The target was the cell division protein DedD from Gammaproteobacteria.

Target sequence: MQFAAQKHPSIDFPKVPKPQAKQLVLPASVTVDAAQALRNLGAAFKNLTGKKGSKWDKRFIALASHVAQWSKDPSTKVGAVIVDSNKRIVSIGFNGYPQNIPDDDLDDRDKKYAKVLHAEMNAMLFAQRNLEGCTIYVWPMPPCSQCASAIIQSGIDSVRTVKATKDMYERWGDKIELTEDMFEDACVDLEYL

Starting minibinder sequence: MKSITVILKIPVKGKEIELKARFEEMDEDDPNDTKVTVESGDKERVMTYKEFRRFIKRLIKQQ

A model of the two together, with the target as the first chain:
Amino acid sequence: MQFAAQKHPSIDFPKVPKPQAKQLVLPASVTVDAAQALRNLGAAFKNLTGKKGSKWDKRFIALASHVAQWSKDPSTKVGAVIVDSNKRIVSIGFNGYPQNIPDDDLDDRDKKYAKVLHAEMNAMLFAQRNLEGCTIYVWPMPPCSQCASAIIQSGIDSVRTVKATKDMYERWGDKIELTEDMFEDACVDLEYL
Amino acid sequence: MKSITVILKIPVKGKEIELKARFEEMDEDDPNDTKVTVESGDKERVMTYKEFRRFIKRLIKQQ
Repeated sequence: MQFAAQKHPSIDFPKVPKPQAKQLVLPASVTVDAAQALRNLGAAFKNLTGKKGSKWDKRFIALASHVAQWSKDPSTKVGAVIVDSNKRIVSIGFNGYPQNIPDDDLDDRDKKYAKVLHAEMNAMLFAQRNLEGCTIYVWPMPPCSQCASAIIQSGIDSVRTVKATKDMYERWGDKIELTEDMFEDACVDLEYL
Repeated sequence: MKSITVILKIPVKGKEIELKARFEEMDEDDPNDTKVTVESGDKERVMTYKEFRRFIKRLIKQQ
């Protein structure tokens, strides 16, 4: 139990008055639907947190990068880790052919693309449980749009990944933007670590 | 950390609900575990930021 917060009483500080001059108040839309309210909340929260990262995000993204190294893909090795709200690992996955499919033709690009499962898809399939409220960590780049669709449909509500390299953005920038748009529309909390 | 209040005005079943979400201290281990005091009218409830996001997301499903 070394990392559980036990208590954080503010007894040693005077009651902090709400800062009247520095209170951040986002403009309320007269007709804001709940999806826009959630997006506004997310933007405010990111401003509040700045660059502060989660210790758990650092741990799980590092695990995703390690899992990626198990991939036999000769080009891009991808790893995924799904975690529940109690920081328990639900599943892991890396890109590769389905189980029991021979993978001796991984250097044939057309056959590979026809047979390969993405790390995110494998992690979701291996979980074999309800994923509502879970977080998925993906390394070294954000999910493709197909995996983003599956993530949204599964009820996963948070995605953590890293910024694609400059080379990856030159190759996949339009595809990455599509994924970002889909997660924004579906109110899935995407964060680059 | 400074106290920050976010005000949300959300239509629910033809009515506008105002939620005030106050963040006083960010959680050191995971920002998503940050406690949020949510006020609506005379009611007040403390939850995590992640729980608050899920609450708002469920309101989307009701529309």

All structures and outcomes described here were predicted by computation, and none was measured.

## Variant 1

E28Y, N32S and T34S together ranked lower than the starting design, which remained the reference. These binder loop residues had made only marginal contacts: E28 with target K52, N32 with target F45, R160 and D189, and T34 with target F45. The variant could not be placed reliably on the target, and those light contacts did not explain why.

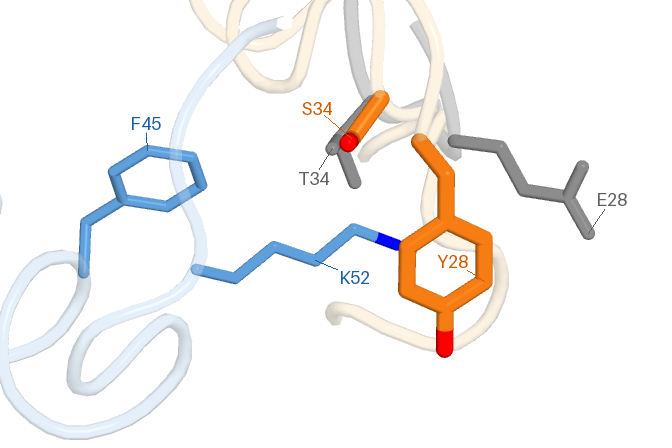
E28Y and T34S are overlaid on the reference pose near target F45 and K52, with old side chains gray, new ones orange and target residues blue. Throughout, dashed lines are the polar contacts of just the one model drawn; the text counts only contacts that most of the models share.

## Variant 2

D30E scored below the reference. In the binder loop, D30 had rested against target S54 and formed a salt bridge with target K87, whereas the variant had no dependable pose. Glutamate keeps the charge but adds a methylene group, so side-chain length probably mattered here.

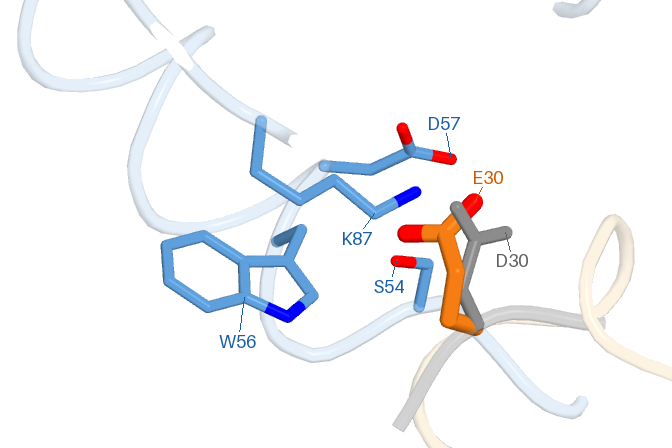
D30E is overlaid on the reference pose beside target S54, W56, D57 and K87.

## Variant 3

M26I was predicted to improve binding and became the reference. Methionine in this loop had contacted target T49 and K52; isoleucine lay against target L48 and T49, and binder P31 also reached T49. The shorter, branched side chain may have fitted this largely nonpolar helical surface more closely.

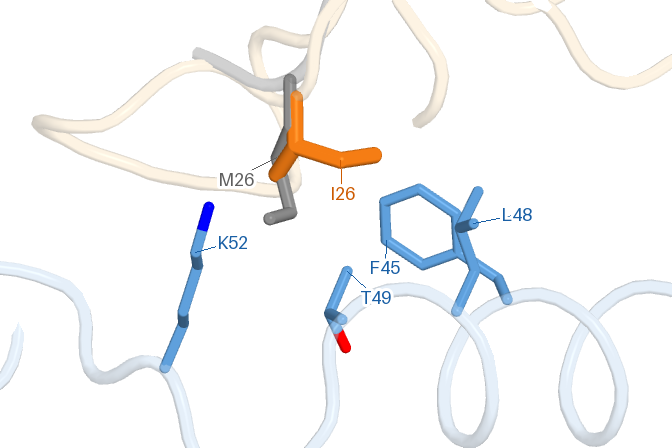
M26I is shown in the variant's pose with target F45, L48, T49 and K52.

## Variant 4

With E28N, the design was predicted to bind worse. Loop residue E28 had only grazed target G53, yet the variant lacked a reliable pose. Losing a negative charge near the target's lysine-rich loop might have mattered, but the direct contacts offered no explanation.

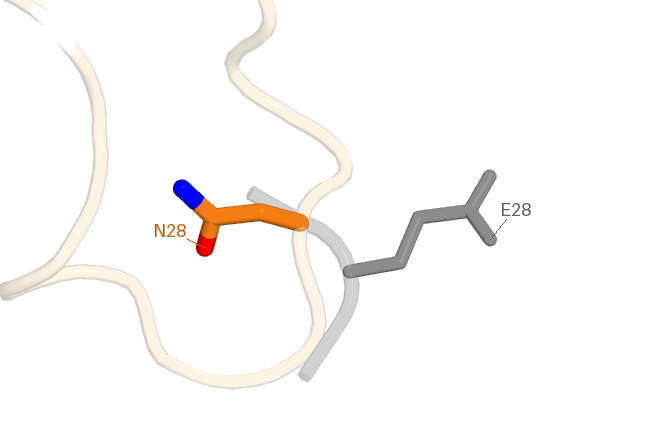
E28N is overlaid on the reference pose, with no target residue near enough to draw.

## Variant 5

The combination of R22I, D30S and Q62V ranked far lower, and its placement was uncertain. Binder R22 had merely brushed target K18 and P19, and binder Q62 had no consistent partner. Serine cannot reproduce the salt bridge from D30 to target K87, making that replacement a plausible but unisolated cause.

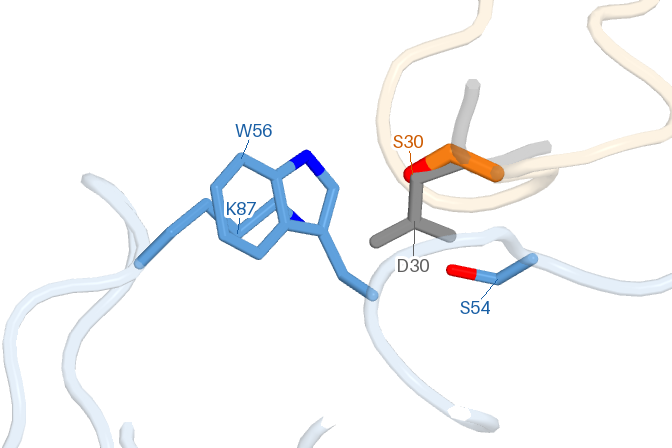
D30S is overlaid on the reference pose with target S54, W56 and K87.

## Variant 6

I17E, F23N and K43I were predicted to impair binding greatly, leaving no trustworthy pose. On the binder's second strand, F23 had packed against target F45, while binder I17 and K43 had only skimmed the target's N-terminal region. Exchanging an aromatic ring for a small amide may have cost hydrophobic packing, though the other replacements could have contributed.

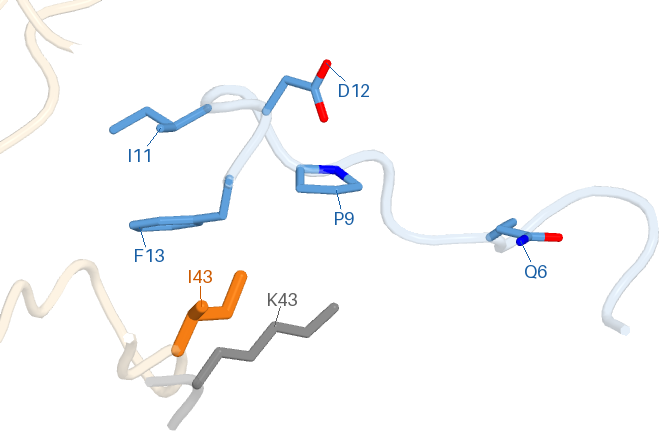
K43I is shown with target Q6, P9, I11, D12 and F13.

## Variant 7

The variant carrying I10W, E28N and Y49T scored far below the reference and had no well-defined pose. Strand residue I10 had sat against target A34 and A37, and helix residue Y49 against target L41 and F45. Tryptophan may have crowded the first site and threonine underfilled the second; E28N had already been unfavorable alone.

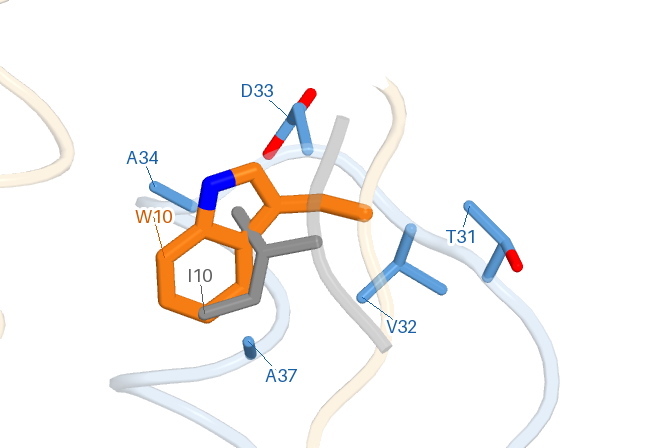
I10W is overlaid on the reference pose with target T31, V32, D33, A34 and A37.

## Variant 8

With I7T, K9N and P11L in its first strand, the binder ranked far higher, and all three were carried forward. L11 traded proline's packing against target T31, V32 and D33 for a backbone hydrogen bond with V32. N9 preserved its predecessor's contact with target T31 and backbone bond to V32, while T7 lost a backbone bond to target S29.

The pose shifted, bringing binder D29 against target K55 but removing contacts with target L26 and a salt bridge from binder R58 to target E132. Proline lacks a backbone NH, so its removal plausibly extended strand pairing with the target, although P11L was not tested alone.

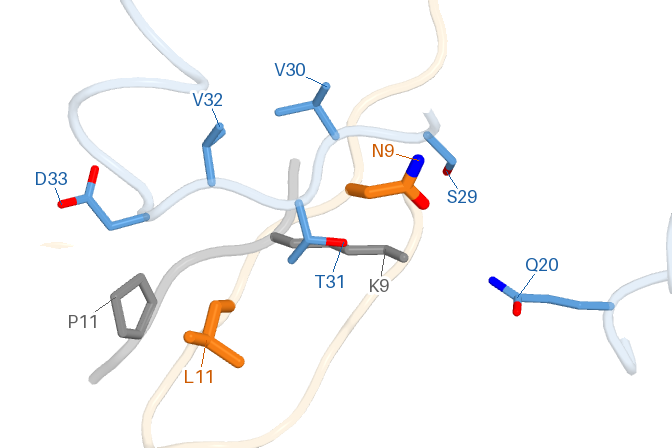
K9N and P11L are shown with target Q20 and S29 through D33.

## Variant 9

V6F, R53I and K57E gave a design predicted to bind much worse. On the first strand, F6 reached target L24, L26, A44 and L48, where valine had made little contact. In the helix, I53 and E57 still met target L38, and I53 added target L41. However, the binder moved and its L8 lost target L41. The added bulk may have displaced existing packing, and losing two positive charges near the acidic target D157 may also have hurt.

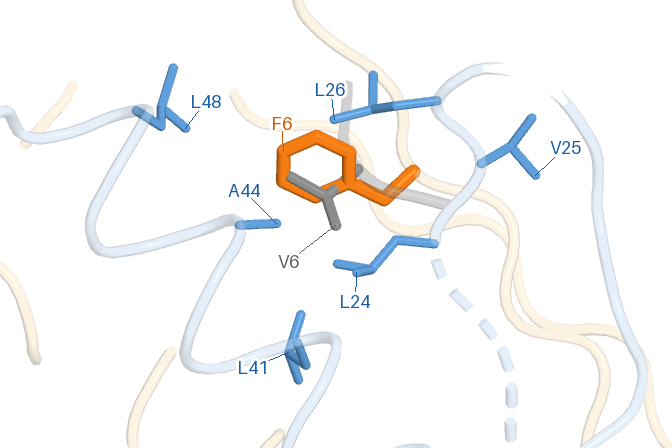
V6F is shown with target L24, V25, L26, L41, A44 and L48.

## Variant 10

I10M ranked about level with the reference and was not retained. Methionine covered target A34 and A37 as isoleucine had, although the pose changed and binder I56 lost A34. This strand position appeared to tolerate another aliphatic side chain of similar size.

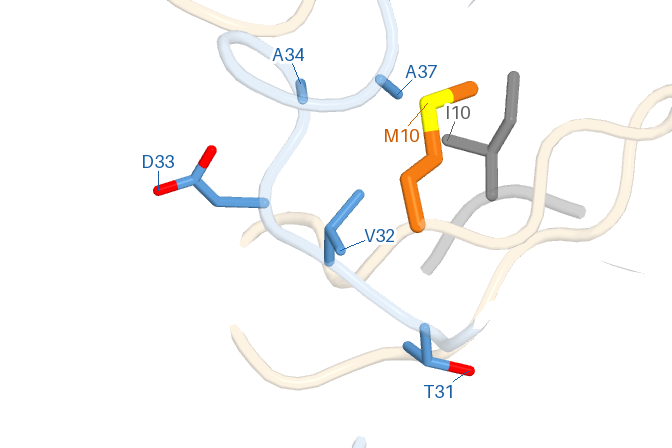
I10M is shown with target T31, V32, D33, A34 and A37.

## Variant 11

D42N left predicted binding essentially unchanged, and the reference stood. Neither side chain at this loop position engaged the target consistently, which probably made its charge unimportant. A shift brought binder K50 against target S85 without evident benefit.

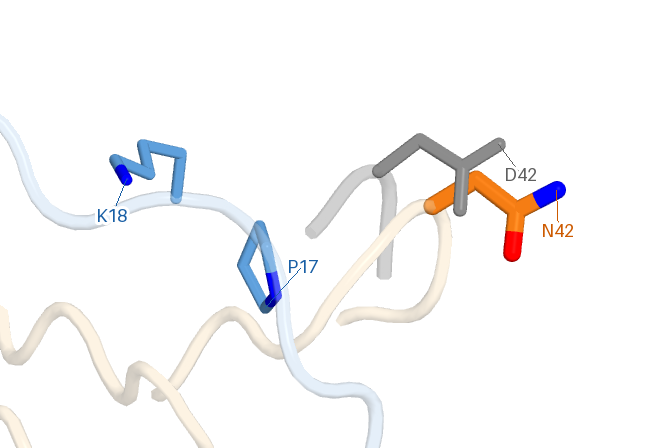
D42N is shown near target P17 and K18.

## Variant 12

Together, D30A, E44K and I60V scored far below the reference, with no reliable placement. Alanine removed the carboxylate that had paired with target K87, and valine shortened a helix side chain that had touched target A34 and A35. Either loss could have contributed; binder E44 had made no stable contact.

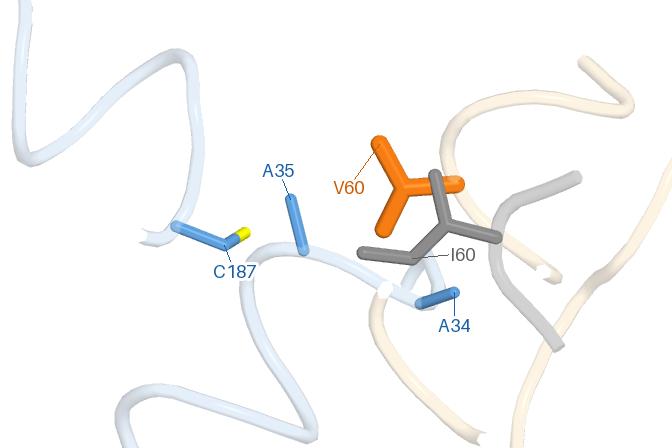
I60V is shown with target A34, A35 and C187.

## Variant 13

L11F, S40Q and K50Y were predicted to improve binding and entered the reference. F11 kept the backbone bond to target V32 and added packing against target T31, while Q40 only grazed target F13. In the helix, Y50 retained a hydrogen bond to the backbone of target G133 and gained packing against target S85, giving up lysine's bonds to target D157 and S158.

In the shifted pose, binder I4 and T5 engaged target L24 and binder R22 met target P19, while binder D30 and I56 lost target S54 and A34, respectively. The aromatic packing may have outweighed the losses, but no single replacement could be credited.

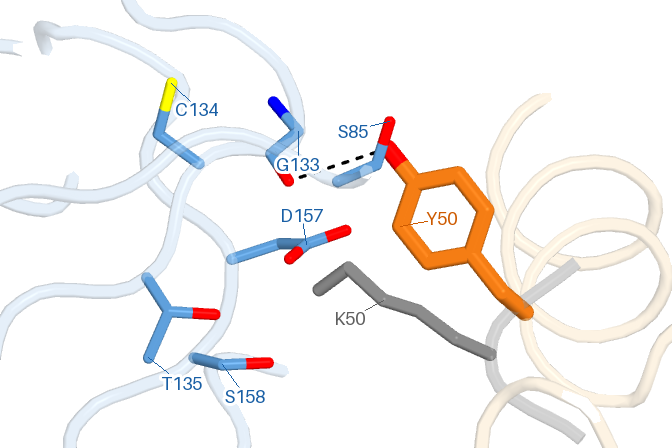
K50Y is shown with target S85, G133, C134, T135, D157 and S158.

## Variant 14

The design with T5V, R22G and Q63R ranked lower. V5 added a backbone bond to target L26, but G22 lost target P19, and R63 had no steady partner. As the pose moved, binder I56 regained target A34, while binder V6, F23 and K43 lost target A44, L48 and F13, respectively. Glycine may have loosened the second strand and the packing around it.

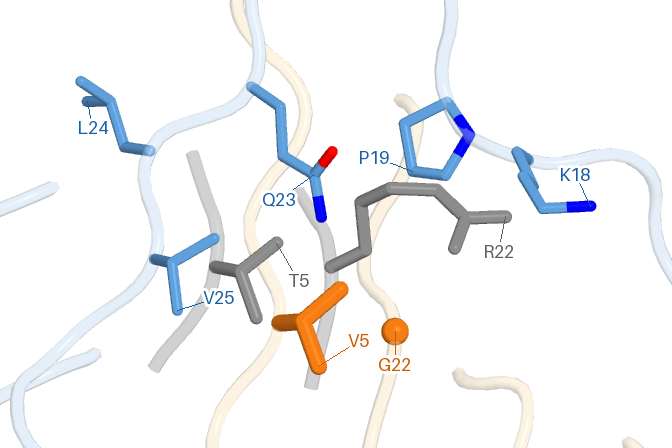
T5V and R22G are shown with target K18, P19, Q23, L24 and V25.

## Variant 15

I10S, D30H and R58Q were predicted to impair binding severely, and no dependable pose emerged. Serine put a small polar group where isoleucine had met target A34 and A37, and histidine removed the negative charge facing target K87. Both seemed likelier causes than the loss of binder R58, which had no persistent contact.

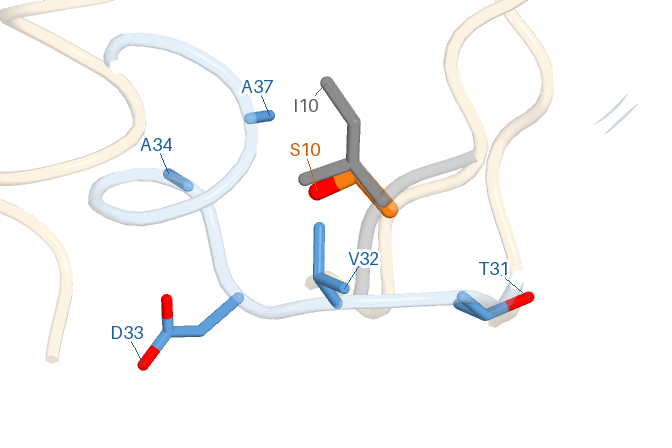
I10S is overlaid on the reference pose with target T31, V32, D33, A34 and A37.

## Variant 16

K43R scored about the same as the reference and was not adopted. On the fourth strand, arginine lost lysine's salt bridge to target D12 and most of its contact with target F13. Binder T5 also lost its bond to target L24. New packing of binder M47 and F55 against target F3, and binder I56 against target A34, may have compensated.

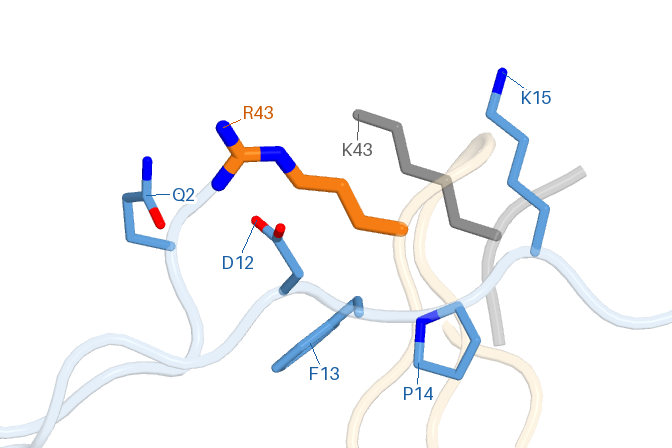
K43R is shown with target Q2, D12, F13, P14 and K15.

## Variant 17

K57N ranked far lower. From the binder helix, lysine had spanned target L38 and D157, whereas asparagine reached only L38. Binder I4 and T5 also lost target L24, and binder L8 lost target L41. The site probably favored a long aliphatic stem with a positive tip, consistent with the earlier variant containing K57E.

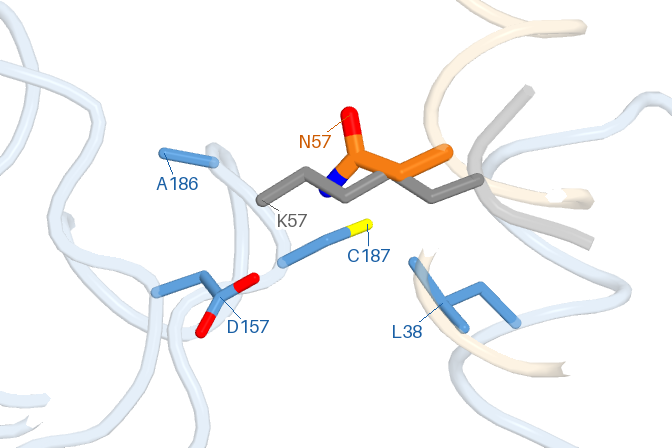
K57N is shown with target L38, D157, A186 and C187.

## Variant 18

With F52L, the design was predicted to bind better and became the reference. Both side chains at this helix position touched target L41, but the pose adjusted: binder F23, I26 and I56 gained target L41, L48 and A34, respectively. Meanwhile, binder T5, R22 and K43 lost contacts with target L24, P19 and F13. The smaller leucine may have let its neighbors settle closer to the target's helical surface.

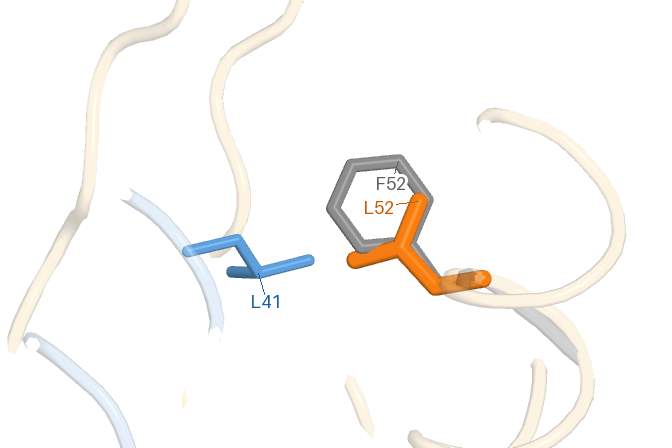
F52L is shown with target L41.

## Final design and target preferences

Variant 18 was the best design overall, ranking far higher than the start with a confidently predicted interface. It carried I7T, K9N, P11F (by way of leucine), M26I, S40Q, K50Y and F52L.

Final sequence: MKSITVTLNIFVKGKEIELKARFEEIDEDDPNDTKVTVEQGDKERVMTYYELRRFIKRLIKQQ

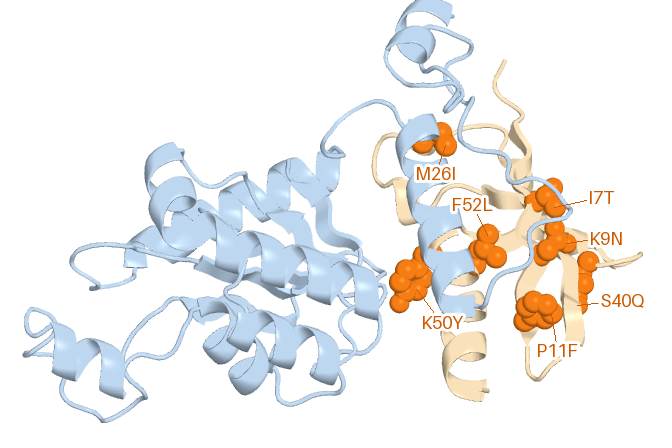
The final complex is shown with the target pale blue, the binder pale orange and side chains that differ from the start as orange spheres.

The predictions favored hydrophobic coverage of the target's helical surface from A34 to T49. Binder I10, I56 and I60 covered the end around target A34, while binder L8, F23, I26, Y49 and L52 covered the region of target L41, F45 and L48. Fit seemed to matter more than bulk, with isoleucine preferred at 26 and leucine at 52. Alongside this patch, binder positions 9 and 11 paired with the backbone of target V32, which argued against proline at 11.

Around that core, the favored designs kept aspartate at 30 facing target K87, supported by binder D33, and the long, positive R54 and K57 facing the acidic patch of target E132 and D157. Aromatic residues at 11 and 50 were favored as part of a combined change. The predictions argued against replacing binder D30, even with glutamate, and against asparagine at 28 or 57. Less directly, combined replacements cautioned against very large or small polar side chains at 10, glycine at 22, and loss of the aromatic rings at 23 and 49.